The surface we are covering is a greasy patch with an acidic rim. A helix runs through it, showing leucine and valine side chains, the neighbouring loops add isoleucine and phenylalanine, and aspartates and glutamates lie around the edge. It belongs to a carrier domain-containing protein from Nocardioidaceae, and our sequence may be just one domain of that protein.

Here is the target: MTIDTTEATLDRVGEAITDVIGPDHSAGTLTADTLLFGSLPELDSLALVELITVLEDRFGFEMDEDDINAEVFESVGSLAEYVGAQLG

And here is the starting design, a helical minibinder of 94 residues: DIEALLRAMMQFIEELRELLEEAEEGDADEDEFWRVLFDYRRRRYDDDDDGYGGYSRRRLRSWSPKRLIIIMQILLDLQEEFLMRRLEEMERAQ

The two are predicted to dock like this:
Amino acid sequence: MTIDTTEATLDRVGEAITDVIGPDHSAGTLTADTLLFGSLPELDSLALVELITVLEDRFGFEMDEDDINAEVFESVGSLAEYVGAQLG
Amino acid sequence: DIEALLRAMMQFIEELRELLEEAEEGDADEDEFWRVLFDYRRRRYDDDDDGYGGYSRRRLRSWSPKRLIIIMQILLDLQEEFLMRRLEEMERAQ
Repeated sequence: MTIDTTEATLDRVGEAITDVIGPDHSAGTLTADTLLFGSLPELDSLALVELITVLEDRFGFEMDEDDINAEVFESVGSLAEYVGAQLG
Repeated sequence: DIEALLRAMMQFIEELRELLEEAEEGDADEDEFWRVLFDYRRRRYDDDDDGYGGYSRRRLRSWSPKRLIIIMQILLDLQEEFLMRRLEEMERAQ
């Protein structure tokens, strides 16, 4: 396990978020601690669905409805960790 | 006002649900569901958003309208839970 693999997934997830809500609304540099619901008000329910579709396409997995929960969607970092686990 | 934003999204999801119901009954075309959805997206993020329309639109259309509504509702419930938790934290800080 290397930090570079985890960091690359985080960066790609951040790029997906920016693609969904636009660079004007991506408040600075996204980090693993950035809260999806509290720090990114542009990520409403529709934007989050769009994010899921982008992640599924770019990483090649299908998100289970049971995995759409508070633990996975807490932060950019928790979402990136989930995505990384799907690549497994 | 975050409560107003959550209420507006709840009403939007219900509008989408009604459109899907009308389409299933033959009273409307499913394309109206998608038109209303993408019009909301355009208004929310301005028409001059470079990433809007092409990529996200094609990916969203790969979902059934029913799946989309279900997942939007799940995500809205999570946002409401986050707000409730934040309000409790503010109360404790007093």

All the structures and binding effects are computed rather than measured, so they may be mistaken.

At the start, the binder's fifth helix lies across the patch, with Leu75 against the target's Leu48, Val49, Ile68 and Phe73. Binder arginines reach out to the acidic rim. We make each variant from the best design so far, which we'll call the working design.

We begin with L60V+M72K, and computed binding goes down sharply. In the binder's fourth helix, Val60 keeps the leucine's contacts with target Val49 and Glu50 and adds Thr53. In the fifth, Met72 rested against target Leu46 and Val49, whereas lysine leaves them and hydrogen-bonds to Ser45. A charge beside this greasy patch is the likelier problem, but the edits came together. We keep neither.

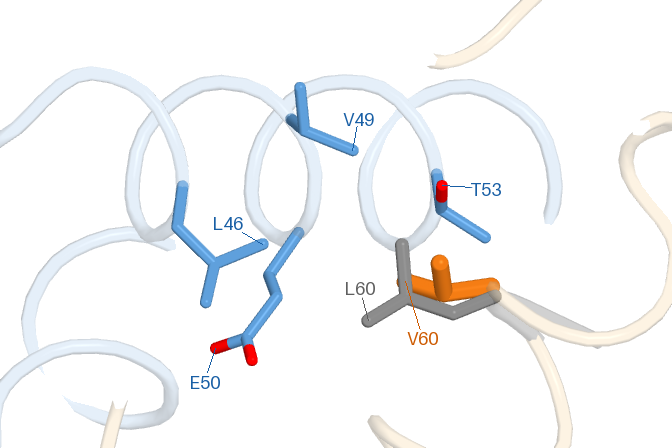
L60V beside target Leu46, Val49, Glu50 and Thr53, with the old side chain gray, the new one orange and the target's residues blue. Each close-up shows one of several predicted models, with close polar atoms joined by dashes; the text counts only contacts that most of the models share.

With R59L+Q79H, the modelled interaction gets stronger. Arg59, in the binder's fourth helix, formed a salt bridge with target Asp57. Leucine gives that up but lies against Thr53 and Val54 as well as Asp57. Binder His79 stays on target Phe37 and loses the glutamine's hydrogen bond to Ser45. Broader nonpolar contact may outweigh the lost polar bonds, though either edit could be responsible. This becomes the working design.

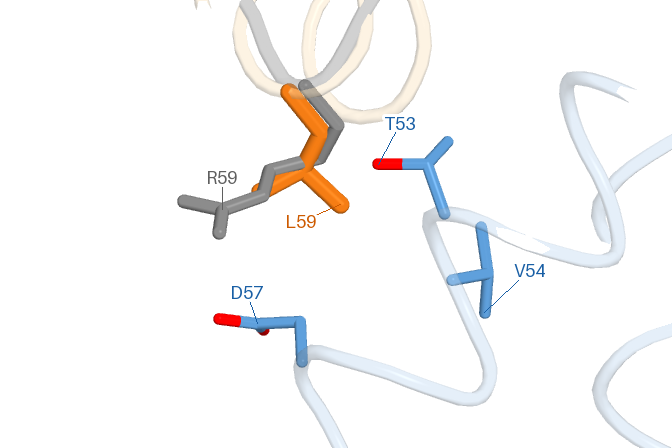
R59L with target Thr53, Val54 and Asp57.

L5I+L59A comes out behind in the prediction. Leu5, in the binder's first helix, only grazed target Pro41, and isoleucine makes no lasting contact. Binder Ala59 still touches target Thr53 but no longer reaches Val54 or Asp57. That suggests the leucine's reach is useful, although the pair doesn't isolate it. Both leucines stay.

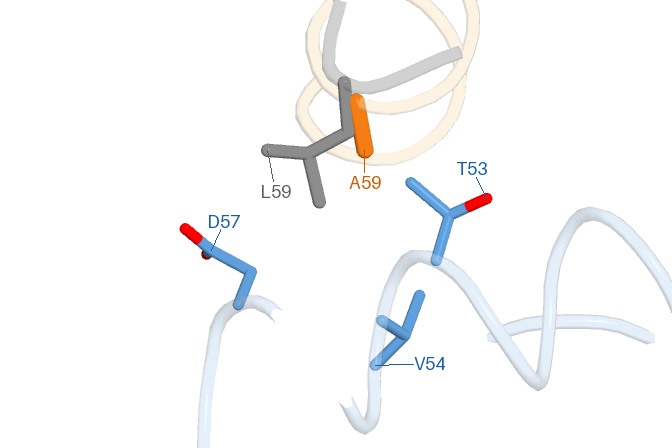
L59A with target Thr53, Val54 and Asp57.

M72F leaves computed binding about where it was. The ring meets the same target residues as the methionine, Ser45, Leu46 and Val49, while nearby contacts show both gains and losses. Set beside the lysine variant, this suggests a position that accepts different nonpolar shapes. We don't carry ties forward, so methionine remains.

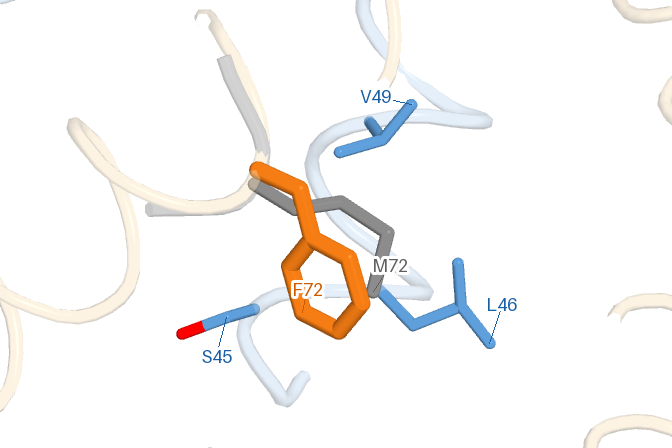
M72F next to target Ser45, Leu46 and Val49.

L68M, also in the fifth helix, is predicted to be harmless, with no real gain. The leucine only brushed target Val49, and methionine settles against it. But binder Met72 loses its own contact with that valine, so one side chain may simply be standing in for another.

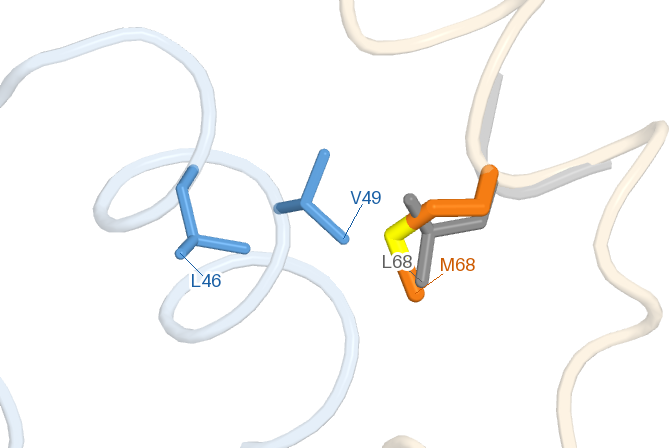
L68M near target Leu46 and Val49.

R67L+F82Y is predicted to weaken binding greatly. These positions lie far apart along the fifth helix. Binder Arg67 made a salt bridge to target Glu56 and a hydrogen bond to the backbone of Met63, while binder Phe82 lay among target Phe37, Ala70, Phe73 and Glu74. The variant cannot be placed reliably on the target, so we have no new contacts to read. Losing the arginine's bonds could be costly, as could burying a hydroxyl.

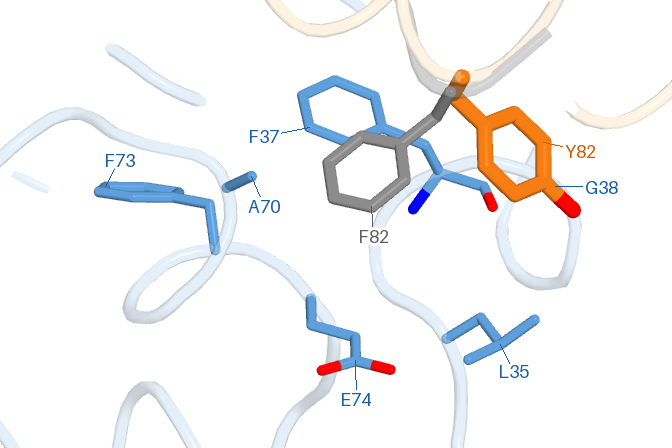
F82Y, with the variant laid onto the earlier design's pose, near target Phe37, Ala70, Phe73 and Glu74.

For W63V, the prediction is essentially unchanged. From a binder loop, the tryptophan covered target Val49, Ile52 and Thr53 and hydrogen-bonded to that threonine. Valine scarcely reaches Thr53. The contacts don't explain why losing so much costs so little, and the working design keeps its tryptophan.

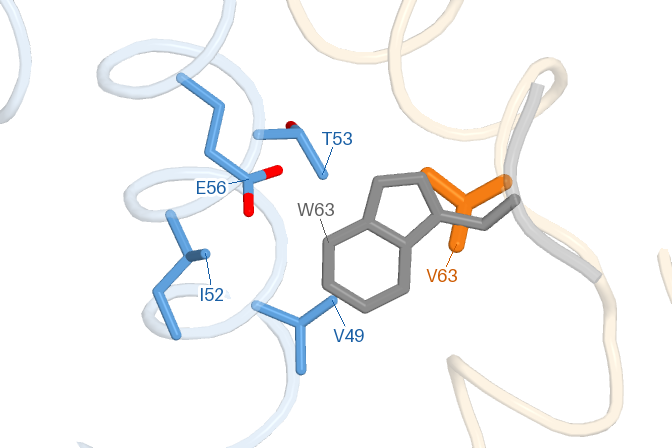
W63V with target Val49, Ile52, Thr53 and Glu56.

Y52E+E80A comes out about level in the prediction. Tyr52, in the binder's fourth helix, leaned on target Asp19 and Gly22, and glutamate finds no stable partner. Binder position 80 has no regular contact before or after. The tyrosine's contacts at this edge seem dispensable, unless the second edit is compensating.

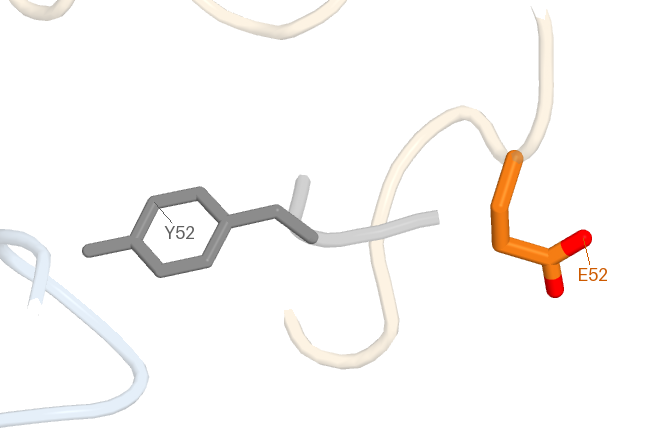
Y52E, with the old binder laid onto the new pose and no target residue close enough to be drawn.

At the same position, Y52R makes little difference to the modelled interaction. Arginine loses the contact with target Gly22, stays against Asp19 and forms a salt bridge with it. Why no gain? Perhaps because a charge pair at the rim competes with water, which already serves both partners well. Tyrosine stays.

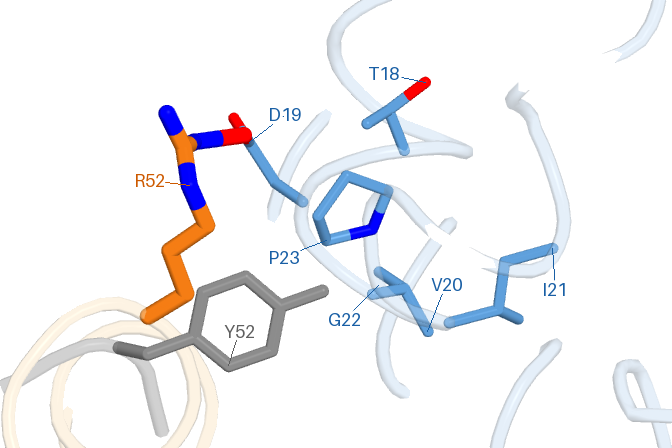
Y52R along the target stretch from Thr18 to Pro23, including Asp19.

With F82N, computed binding holds roughly steady. Asparagine keeps the contact with target Phe37 and lets go of Ala70, Phe73 and Glu74. So an aromatic ring appears unnecessary here. That turns suspicion toward R67L in the earlier pair, although tyrosine could have a problem of fit that the smaller asparagine avoids.

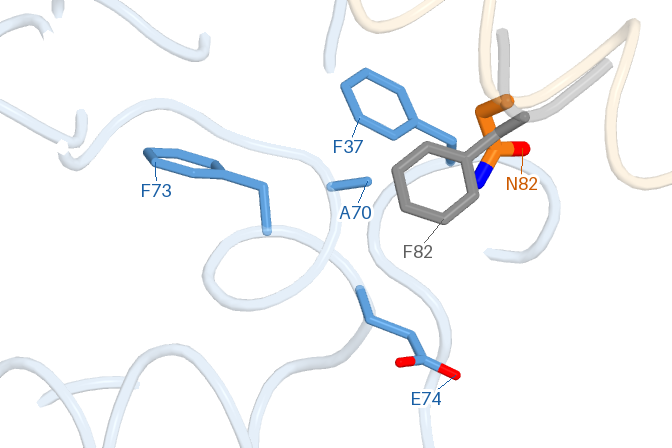
F82N with target Phe37, Ala70, Phe73 and Glu74.

The modelled interaction gets weaker with R41L+H79F. Arg41, in a binder loop, made a salt bridge with target Glu50, hydrogen-bonded to the backbone of Val20 and lay against Leu46. Leucine retains only the Leu46 contact. At binder position 79, either ring touches target Phe37. The lost polar bonds are thus the more plausible cause, and we leave both edits behind.

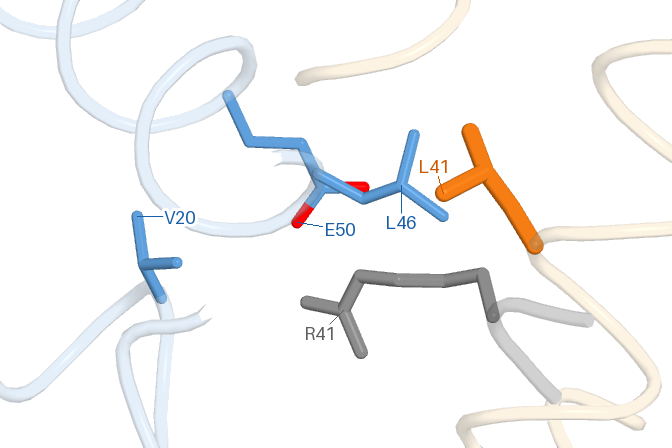
R41L with target Val20, Leu46 and Glu50.

Y45N+L60F is predicted to be harmful. Tyr45, in the binder's third helix, touched target Ile21 and Glu42 and hydrogen-bonded to the latter's backbone, while asparagine merely skims Glu50. Binder Phe60 makes fuller contact with target Leu46, Val49 and Glu50 than the leucine did, yet binder Arg41 and Arg44 lose hydrogen bonds to the target backbone. Either the missing tyrosine or the added bulk might unsettle this side of the interface.

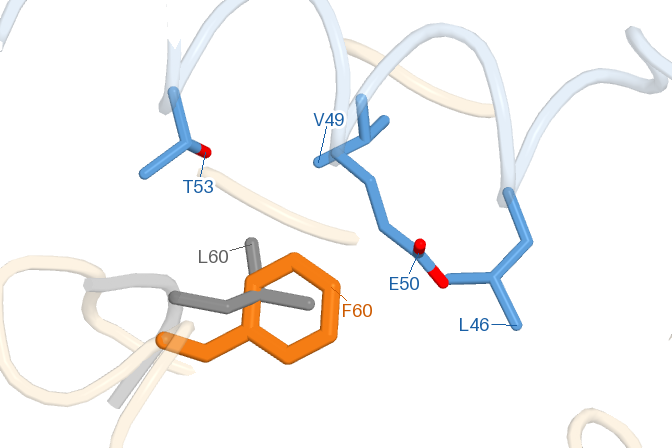
L60F with target Leu46, Val49, Glu50 and Thr53.

Y45R alone is predicted to be about neutral. Arginine keeps the contact with target Ile21 and hydrogen-bonds to the backbone of Val20 instead of Glu42, while binder Arg41 loses its bond to that same valine. It looks like an exchange of roles, and suggests that another long hydrogen-bond donor can substitute for the tyrosine.

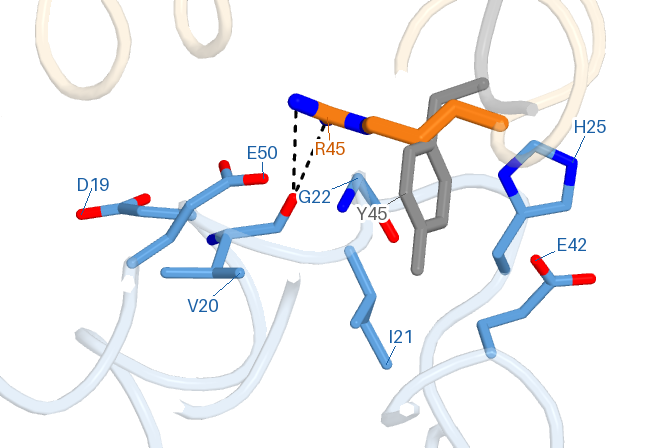
Y45R among target residues including Val20, Ile21, Glu42 and Glu50.

L75N sends computed binding far down. Binder Leu75 sat in the middle of the patch, against target Ser45, Leu48, Val49, Ile68 and Phe73, and with asparagine no trustworthy arrangement of the complex emerges. This is a single edit, so we can assign the effect. The side chains are similar in size, but an amide needs hydrogen-bond partners that this mostly nonpolar hollow probably cannot supply.

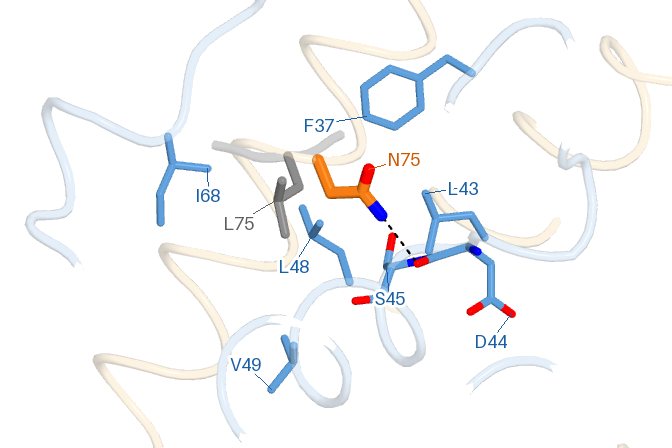
L75N with target residues including Ser45, Leu48, Val49 and Ile68.

R86Y has no appreciable effect on predicted binding. Far along the fifth helix, the arginine had only a glancing contact with target Leu35, and tyrosine makes no persistent one. This position seems to lie outside the useful interface.

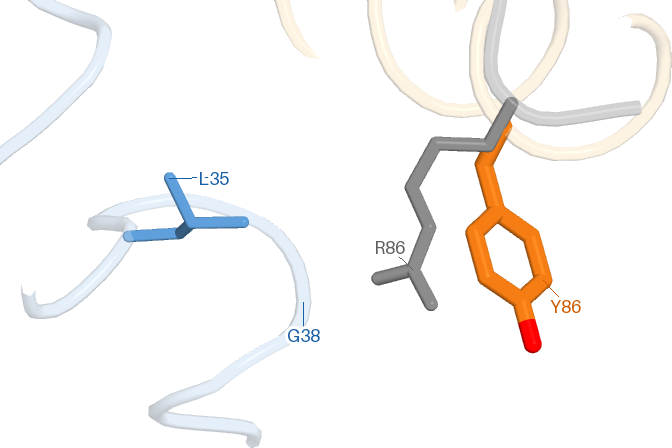
R86Y near target Leu35 and Gly38.

R41V+L75V is predicted to weaken binding. Binder Val41 touches target Leu46 but loses the arginine's bonds to Glu50 and Val20, just as leucine did. Binder Val75 still meets target Ser45, Leu48 and Val49 but falls short of Ile68 and Phe73. Either loss could matter. The setback is smaller than with L75N, which fits a site that needs nonpolar character above all.

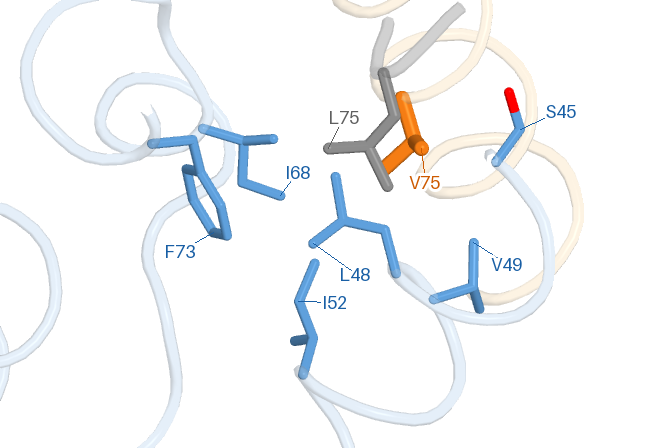
L75V with target Ser45, Leu48, Val49, Ile52, Ile68 and Phe73.

With S56I, computed binding goes up. Ser56, in the binder's fourth helix, hydrogen-bonded to target Glu50. Isoleucine rests against that glutamate instead, and binder Tyr45 now supplies a hydrogen bond to it. Meanwhile binder Arg44 leaves target Pro41 and Asp44 for the backbone of Asp19 and Val20, and binder Tyr40 loses its bond to target Asp44. The gain may come from the new packing, this rearrangement or both. We carry the edit forward.

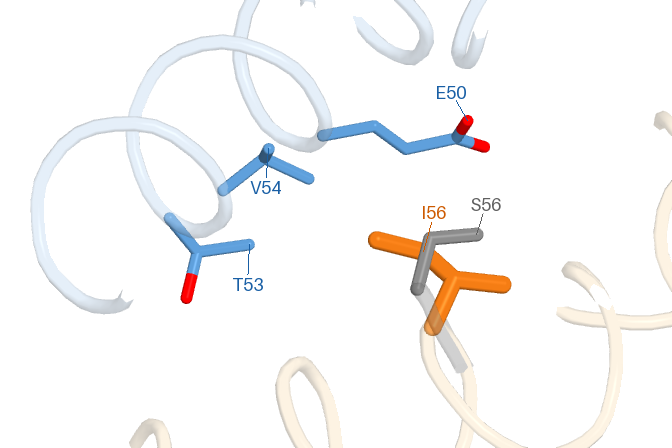
S56I with target Glu50, Thr53 and Val54.

The best design overall therefore carries S56I+R59L+Q79H. It comes out far ahead of the start in the prediction, with a confidently modelled interface.

Here is its sequence: DIEALLRAMMQFIEELRELLEEAEEGDADEDEFWRVLFDYRRRRYDDDDDGYGGYIRRLLRSWSPKRLIIIMQILLDLHEEFLMRRLEEMERAQ

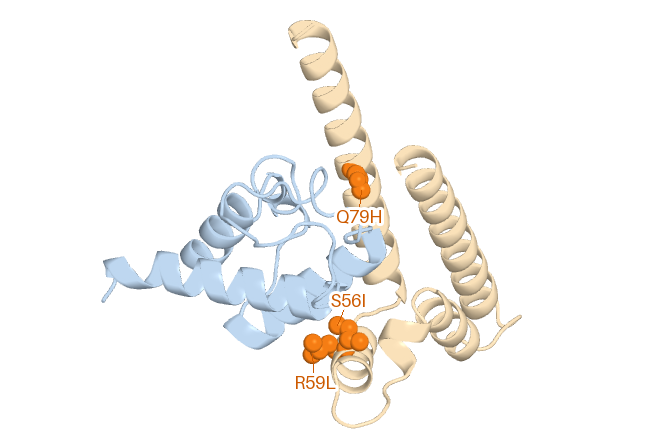
The whole final complex, with the target pale blue, the binder pale orange and the side chains changed by S56I+R59L+Q79H as orange spheres.

So what does this target want from a binder? The predictions favor a nonpolar centre, with leucine at binder position 75 and methionine or phenylalanine at 72. They favor isoleucine at 56 and, on the evidence of paired edits, leucine at 59, lying along the target helix from Glu50 to Asp57. At the rim they favor keeping binder Arg41 and Arg67 opposite target Glu50 and Glu56, again judging from pairs, and a long hydrogen-bond donor at binder position 45. Binder positions 52, 63, 68, 82 and 86 each tolerate some change without predicted gain. The clearest thing to avoid is a polar side chain at 75, and it also seems wise to avoid a charge at 72, a short side chain at 59, or nonpolar replacements for the arginines at 41 and 67.